Student: How does this nanobody sit on its target, a helix-turn-helix domain-containing protein from Bacillus?

Target: METNTFRIHRKTVKFLRTIKNVSVKELSEASFISEVLLNKIEQGRRRITPHANHRIVKGLASLGYTAEEIIVINMFVEEKEGSDVLETA

Starting nanobody: EVQLVESGGGLVQAGGFLRLSCELRGSIGGGLALAWFRQAPGKEREFVAGMDKSPQYAEFVKGRFTISRDNAKSTVYLQMSSLKPEDTAIYFCARLFIRYGGGSISFPLYWGRGTQVTVSS

Predicted structure:
Amino acid sequence: METNTFRIHRKTVKFLRTIKNVSVKELSEASFISEVLLNKIEQGRRRITPHANHRIVKGLASLGYTAEEIIVINMFVEEKEGSDVLETA
Amino acid sequence: EVQLVESGGGLVQAGGFLRLSCELRGSIGGGLALAWFRQAPGKEREFVAGMDKSPQYAEFVKGRFTISRDNAKSTVYLQMSSLKPEDTAIYFCARLFIRYGGGSISFPLYWGRGTQVTVSS
């Protein structure tokens, strides 16, 4: 999914990979980002840049999620959690 | 079986408005987030608006559309105003559900058949 306004929440990333029994290492490989970076993102220690957002969404799509599923599931997760913008390390 | 039925589409002149409806029919457990997507010929399907508790909108909406729902009627609405020719598309509603089966959990997204919106200049 290619939208400049869509920002995936870190907990959505963890949620979607966990449902598929996919490790951080496996998703980082599918997303072409480092495992260290993905770990920090999921822990809330690093913001998701637009570049990382694009790669992670493509990585999740490679697990079988449609772009539409990712968007709607992310909306559900965001209603249960605060924004990553307010996260402090 | 879950069915989503859209209605309210049609032909309208630029600057006009339409109200789209999406009725949930069939055996329905509590659905989760719901959304409207649209697809113009030759383009990818794109997010328009959605909500779980609070509405969210694509940037191109710019305050022109309002999503709402009436849980008692199992219906979701998209109120569209200030319509532009570039809003011409098939509009689909979708609803996220939660399913348990075989010791696993999934979050399937169910789709309606779509309703055509055509905005002439």

Tutor: All structures and binding effects here are computed, not measured, and may be mistaken. Numbering is sequential along each chain. The nanobody's Leu32, Leu96, Phe107 and Leu109 cover a hydrophobic helical patch made of target Phe15, Ile19, Val72, Ile73 and Phe76. Framework Phe37, Arg45, Phe47 and Trp111 extend the contact over target Glu68, Ile71 and Met75, while the CDR2 loop meets target Glu79 and Lys80.

Student: In the first round, binder Gly50 grazes target Met75, and Leu96 rests on target Val72, Ile73 and Phe76. True or false: G50M with L96V would outperform the start.

Tutor: False, it is predicted to bind far worse. No reliable pose emerges. Methionine may crowd the interface, or the shorter valine may leave a gap.

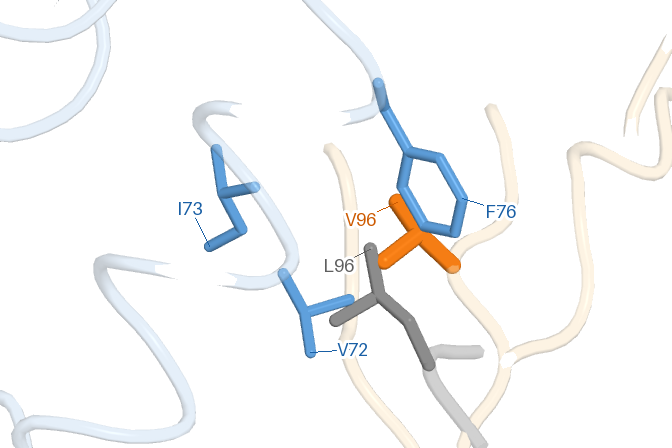
L96V beside target Val72, Ile73 and Phe76, with the old side chain gray, the new orange and target residues blue. Dashes in these pictures mark polar contacts in a single prediction; the discussion ignores those that don't recur across predictions.

Student: Would you expect K53R with Q56R to destabilise the complex? Lys53 sits near the like-charged target Lys80, and Gln56 touches target Met75.

Tutor: No, it is likely stabilised, and this becomes the current lead. Arg53 only brushes target Glu79, while Arg56 keeps the methionine contact and forms salt bridges with target Glu78 and Glu79. That charge pairing plausibly helps, though neither substitution is tested alone.

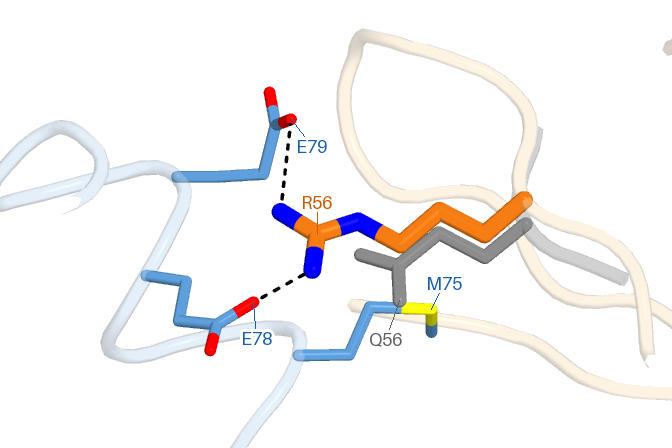
Q56R beside target Met75, Glu78 and Glu79.

Student: Suppose someone swaps in A33V, L34N, D52F and Y100R. Ala33 skims target Val72, Met75 and Phe76, Leu34 grazes that methionine, Asp52 lies against target Glu79, and Tyr100 has no steady partner. An upgrade?

Tutor: Yes, a predicted upgrade, and all four join the current lead. Val33 packs against target Val72 and Phe76, and Phe52 against target Phe76 and Glu79. Asn34 and Arg100 make only glancing contacts, and Arg56 loses its bridge to target Glu79. Removing an acid from beside an acid and burying more hydrophobic surface may explain the gain.

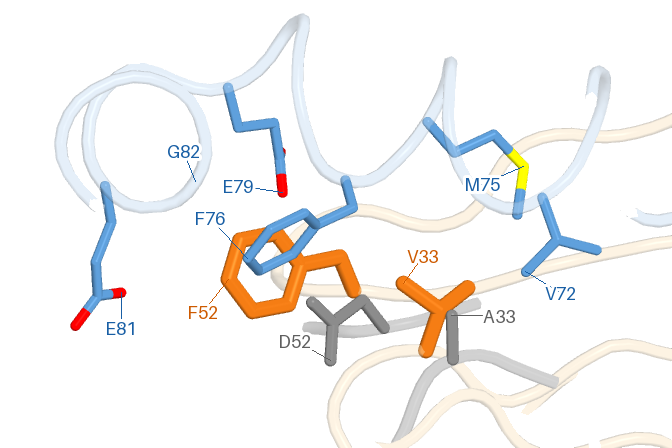
D52F and A33V near target Val72, Phe76 and Glu79.

Student: Is L32A with L96S worth it? Leu32 touches target Phe76, and Leu96 target Val72 and Ile73.

Tutor: Probably not; binding is predicted to fall sharply. Ala32 loses contact and Ser96 scarcely reaches target Val72. Binder Ile98 and Ile105 gain packing, apparently too little to replace the leucines.

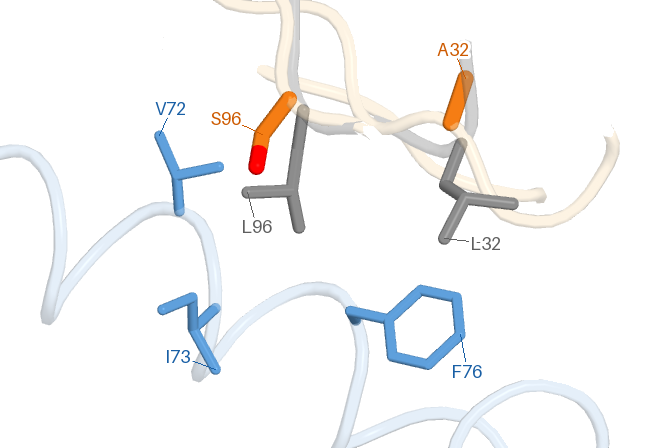
L96S and L32A near target Val72, Ile73 and Phe76.

Student: Say what F52M with I98F does to the interaction. Phe52 lies on target Phe76 and Glu79, and Ile98 brushes target Val85.

Tutor: Nothing notable; predicted binding holds, and the current lead stays. Met52 keeps both partners, suggesting that another large hydrophobic side chain can serve. Phe98 finds no steady contact, and binder Arg53 and Ser54 each lose a hydrogen bond to target Glu79.

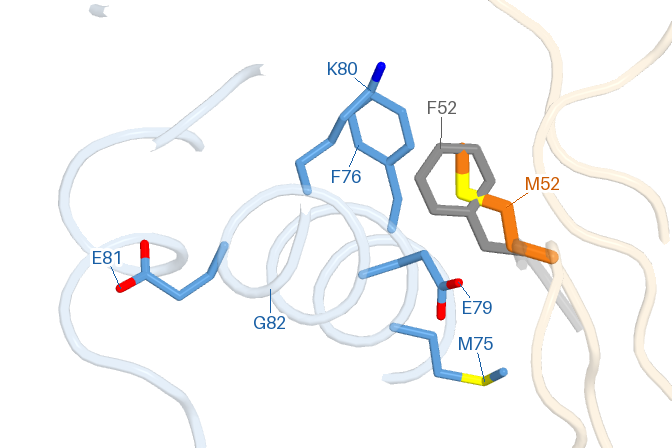
F52M beside target Phe76 and Glu79.

Student: True or false: L32F, V33W, G50A and L96K would beat the current lead. Leu32, Val33 and Leu96 together cover target Val72, Ile73 and Phe76, and Gly50 grazes target Met75.

Tutor: False, predicted binding is far worse, with no dependable pose. The larger rings may not fit, and lysine would bring a charge onto hydrophobic surface.

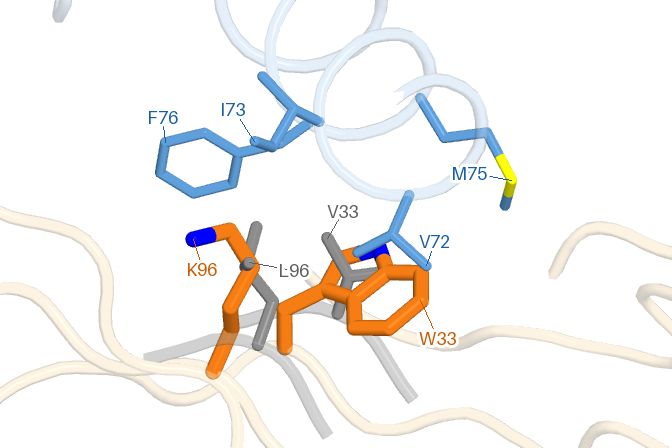
V33W and L96K near target Val72, Ile73 and Phe76.

Student: Would S54H, I98F, F107Y and L109S destabilise the complex? Ser54 hydrogen-bonds to target Glu79 and Ile98 brushes target Val85. Phe107 covers target Phe15, Ile19 and Phe76, and Leu109 target Glu68, Glu69 and Val72.

Tutor: Yes, severe destabilisation is predicted, and the binder's placement is uncertain. Hydroxyl groups at 107 and 109 may spoil CDR3's nonpolar packing.

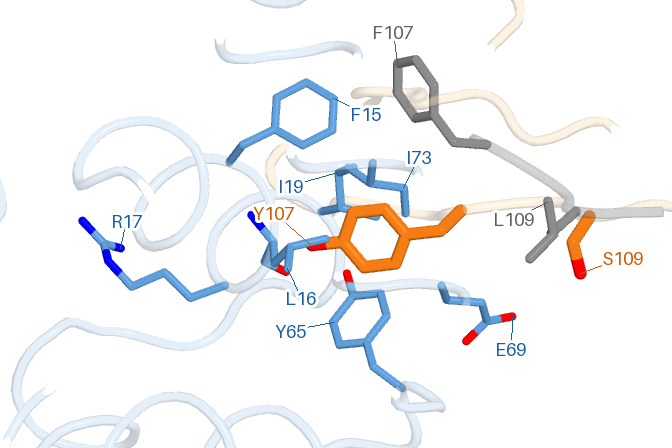
F107Y and L109S, laid onto the earlier pose, near target Phe15, Ile19 and Glu69.

Student: Would F52Y, R56M, R100G and I105N be an upgrade? Phe52 touches target Phe76 and Glu79, and Arg56 target Met75 and Glu78. Arg100 and Ile105 make light contacts around target Val85.

Tutor: No, a predicted downgrade. Tyr52 keeps the ring's partners, while Gly100 and Asn105 lose touch. Met56 still meets target Met75 but cannot form the salt bridge, a plausible cause.

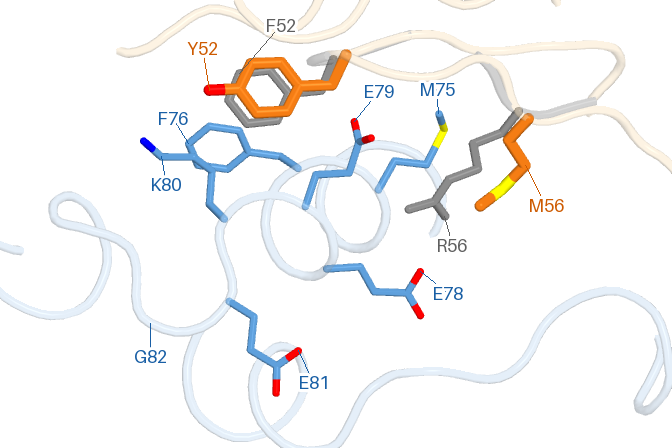
F52Y and R56M near target Met75, Phe76 and Glu78.

Student: I'm thinking about G50P, F52P, S54D and R56S, where the existing residues line target Met75, Phe76, Glu78 and Glu79. Worth it?

Tutor: Probably not; binding is predicted to fall. The pose shifts, with Pro50 against target Met75, Pro52 out of contact, and Asp54 and Ser56 near target Thr5. The prolines may distort CDR2, and the salt bridge is gone.

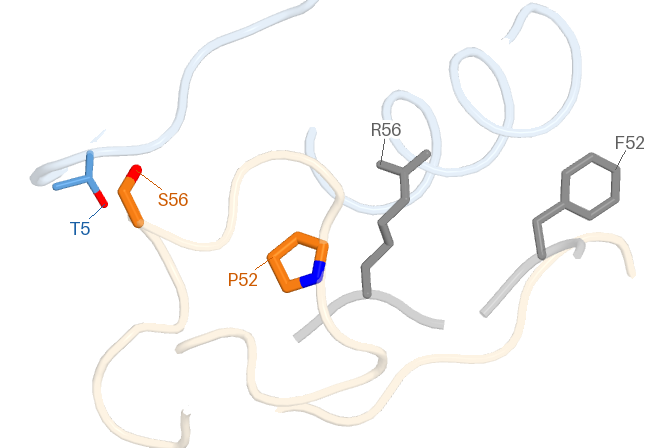
F52P and R56S near target Thr5, with the old binder laid onto the new pose.

Student: What do N34G, G50Q, I98R and F107Q do? Asn34 and Gly50 skim target Met75, Ile98 skims target Val85, and Phe107 rests on target Phe15, Ile19 and Phe76.

Tutor: They are predicted to loosen the interaction greatly. Without a trustworthy pose the cause is uncertain, but polar glutamine seems a poor replacement for a ring among hydrophobic neighbours.

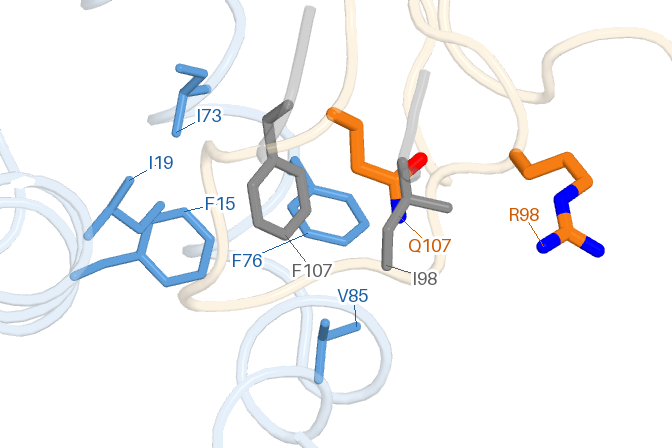
F107Q and I98R, laid onto the earlier pose, near target Phe15, Ile19, Phe76 and Val85.

Student: True or false: V33F, F52S, S54G and L109N would outperform the current lead. Val33 and Phe52 share target Phe76, Ser54 bonds to target Glu79, and Leu109 covers target Glu68, Glu69 and Val72.

Tutor: False, it is expected to underperform badly, and no clear pose forms. Phe33 may be too bulky, while Ser52 and Asn109 give up hydrophobic surface.

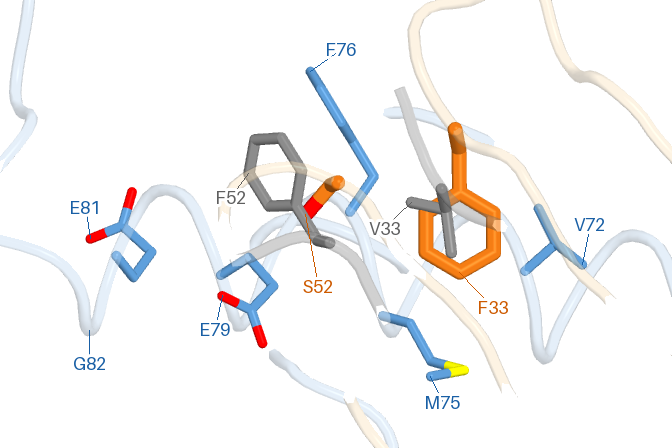
V33F and F52S near target Val72, Phe76 and Glu79.

Student: Would you expect F52Y, R53K, R56V and L109H to destabilise the complex? Phe52, Arg53 and Arg56 span target Met75 to Glu79, and Leu109 meets target Glu68, Glu69 and Val72.

Tutor: Yes, the modelled complex is much less stable. In a shifted pose, Tyr52 keeps its partners and Lys53 pairs with target Glu81. Val56 touches target Phe6 and Met75 without a salt bridge, and His109 disengages. Those losses probably outweigh the new contacts.

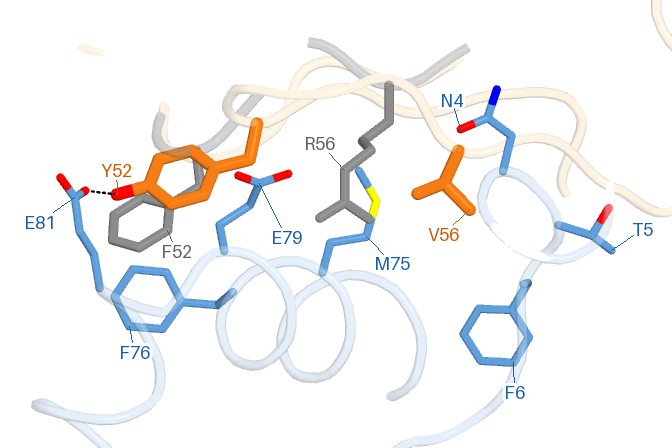
F52Y and R56V near target Phe6, Met75, Phe76 and Glu79.

Student: Suppose someone swaps in F52H and R56Y. Phe52 contacts target Phe76 and Glu79, and Arg56 target Met75 and Glu78. An upgrade?

Tutor: No, a computed downgrade. Both keep their packing partners, but the bridge to target Glu78 disappears. That loss, or histidine's greater polarity, could be responsible.

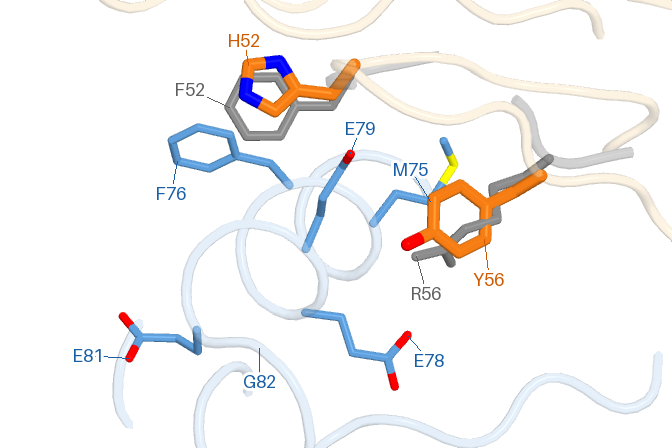
F52H and R56Y near target Met75, Phe76, Glu78 and Glu79.

Student: Is G50T with R56Q worth it? Gly50 and Arg56 both adjoin target Met75, and the arginine pairs with target Glu78.

Tutor: Probably not; a steep fall in binding is predicted, with no settled pose. The starting design docks with Gln56, so crowding by threonine is a reasonable suspect alongside the lost charge.

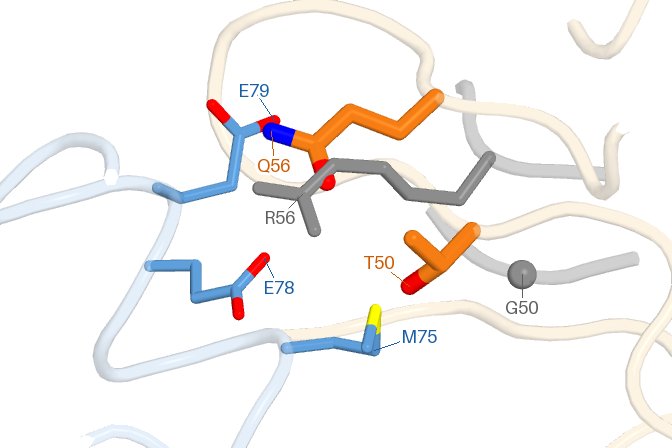
R56Q and G50T near target Met75, Glu78 and Glu79.

Student: Say what R56Y with R100P does. Arg56 holds target Met75 and Glu78, while Arg100 brushes target Val85 and Thr88.

Tutor: It loosens the modelled interaction. Tyr56 only grazes target Glu79, Pro100 has no steady partner, and binder Phe107 leaves target Phe76. The missing salt bridge again fits, though proline may also reshape CDR3.

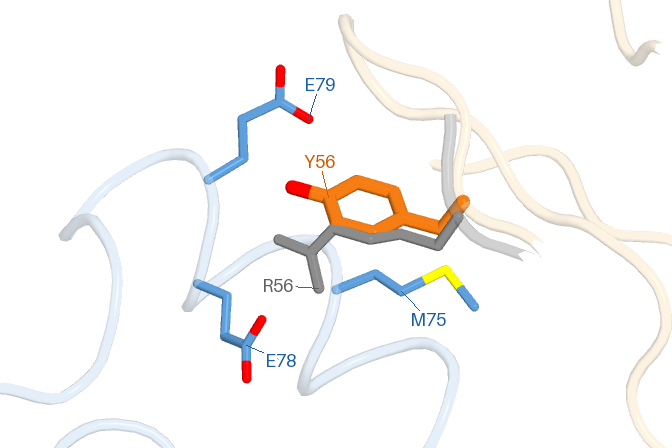
R56Y beside target Met75, Glu78 and Glu79.

Student: True or false: L32T, F52Y, S54R and I105V would beat the current lead. Leu32 and Phe52 touch target Phe76, Ser54 bonds to target Glu79, and Ile105 skims target Ile19 and Val85.

Tutor: False, a tie is predicted, so nothing carries forward. Thr32 and Tyr52 still meet target Phe76, Arg54 keeps the backbone hydrogen bond to target Glu79, and Val105 sheds only marginal contacts. The main interactions seem preserved.

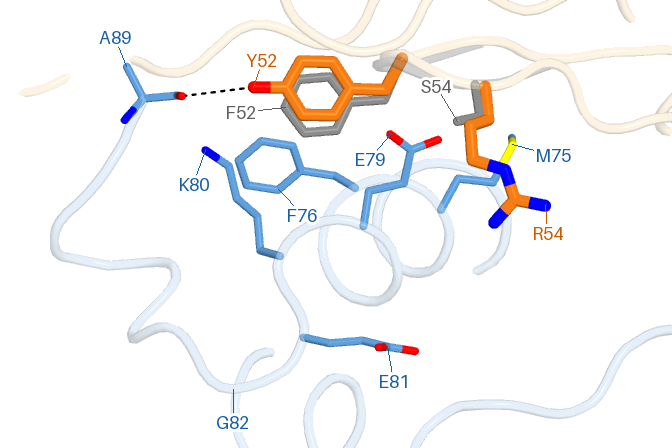
F52Y and S54R near target Phe76, Glu79 and Lys80.

Student: Would R53F, L96V, R100D and L109I destabilise the complex? Arg53 has a backbone bond to target Glu79, Arg100 brushes target Val85 and Thr88, and both leucines press on target Val72 and its neighbours.

Tutor: Yes, strongly, according to the prediction, which gives no convincing pose. Valine and isoleucine branch nearer the backbone than leucine and may fit poorly, while Asp100 adds negative charge near an acidic surface.

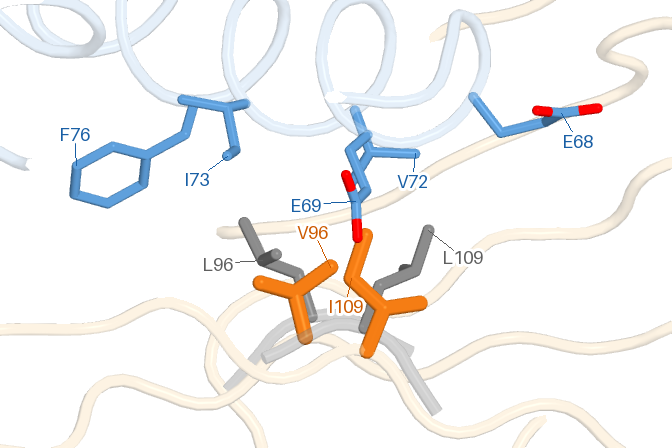
L109I and L96V near target Glu68, Glu69, Val72 and Ile73.

Student: Would V33A, R53K, R56Q and F107L be an upgrade? Val33 touches target Val72 and Phe76, the arginines engage target Met75, Glu78 and Glu79, and Phe107 covers target Phe15, Ile19 and Phe76.

Tutor: No, a downgrade is expected. Lys53 gains a bridge to target Glu81, but Ala33 loses target Val72, Gln56 loses target Glu78, and Leu107 moves to target Ile73 and Leu86. Any of those losses could contribute.

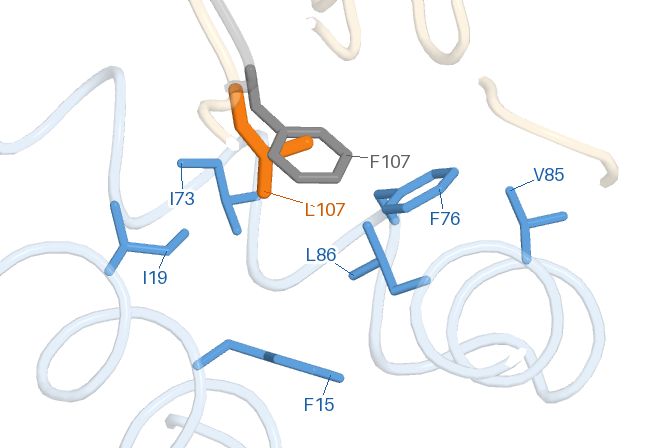
F107L among target Phe15, Ile19, Ile73 and Leu86.

Student: What about V33I, G50F, F52H and I105L? Val33 and Phe52 together cover target Val72, Phe76 and Glu79, Gly50 grazes target Met75, and Ile105 skims target Ile19 and Val85. Worth it?

Tutor: Probably not; predicted binding drops greatly. Phe50 packs against target Val72, Met75 and Phe76, His52 hydrogen-bonds to target Glu79, and Leu105 reaches target Phe15. However, the pose shifts, taking Leu32 off target Phe76, and Ile33 and Leu109 off target Val72. The ring at 50 may act as a wedge.

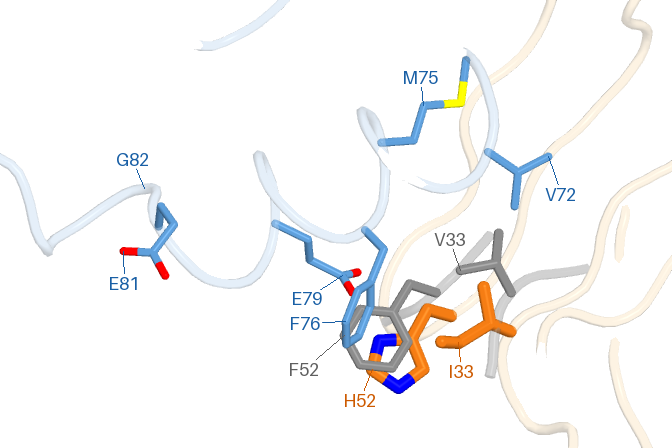
F52H and V33I near target Val72, Phe76 and Glu79.

Student: Which design is best overall?

Tutor: The one from round three, carrying A33V, L34N, D52F, K53R, Q56R and Y100R. It is predicted to bind far better than the start, with a confidently modelled interface.

Final nanobody: EVQLVESGGGLVQAGGFLRLSCELRGSIGGGLVNAWFRQAPGKEREFVAGMFRSPRYAEFVKGRFTISRDNAKSTVYLQMSSLKPEDTAIYFCARLFIRRGGGSISFPLYWGRGTQVTVSS

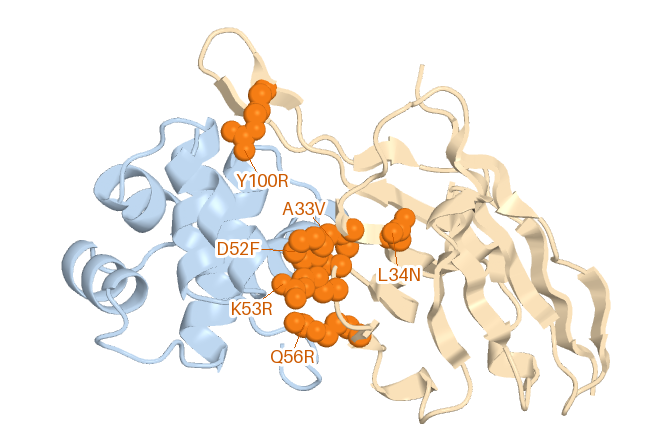
The final complex, with the target pale blue, the binder pale orange and side chains that differ from the start as orange spheres.

Student: So what does this target want from a binder?

Tutor: The predictions favor a fitted hydrophobic cover over target Phe15, Ile19, Val72, Ile73 and Phe76. The binder supplies it with leucines at 96 and 109, phenylalanine at 107 and compact valine at 33, supported by Leu32 and framework Phe37, Phe47 and Trp111. At the acidic edge, they favor binder Arg56 paired with target Glu78, hydrogen bonds from binder 53 and 54 to target Glu79, and phenylalanine at 52, where methionine or tyrosine also seems acceptable.

They disfavor replacing binder Gly50, putting large rings at 33, removing the charge at 56, or making 96, 107 or 109 smaller or polar. Every round combines substitutions, so each of these preferences remains an inference.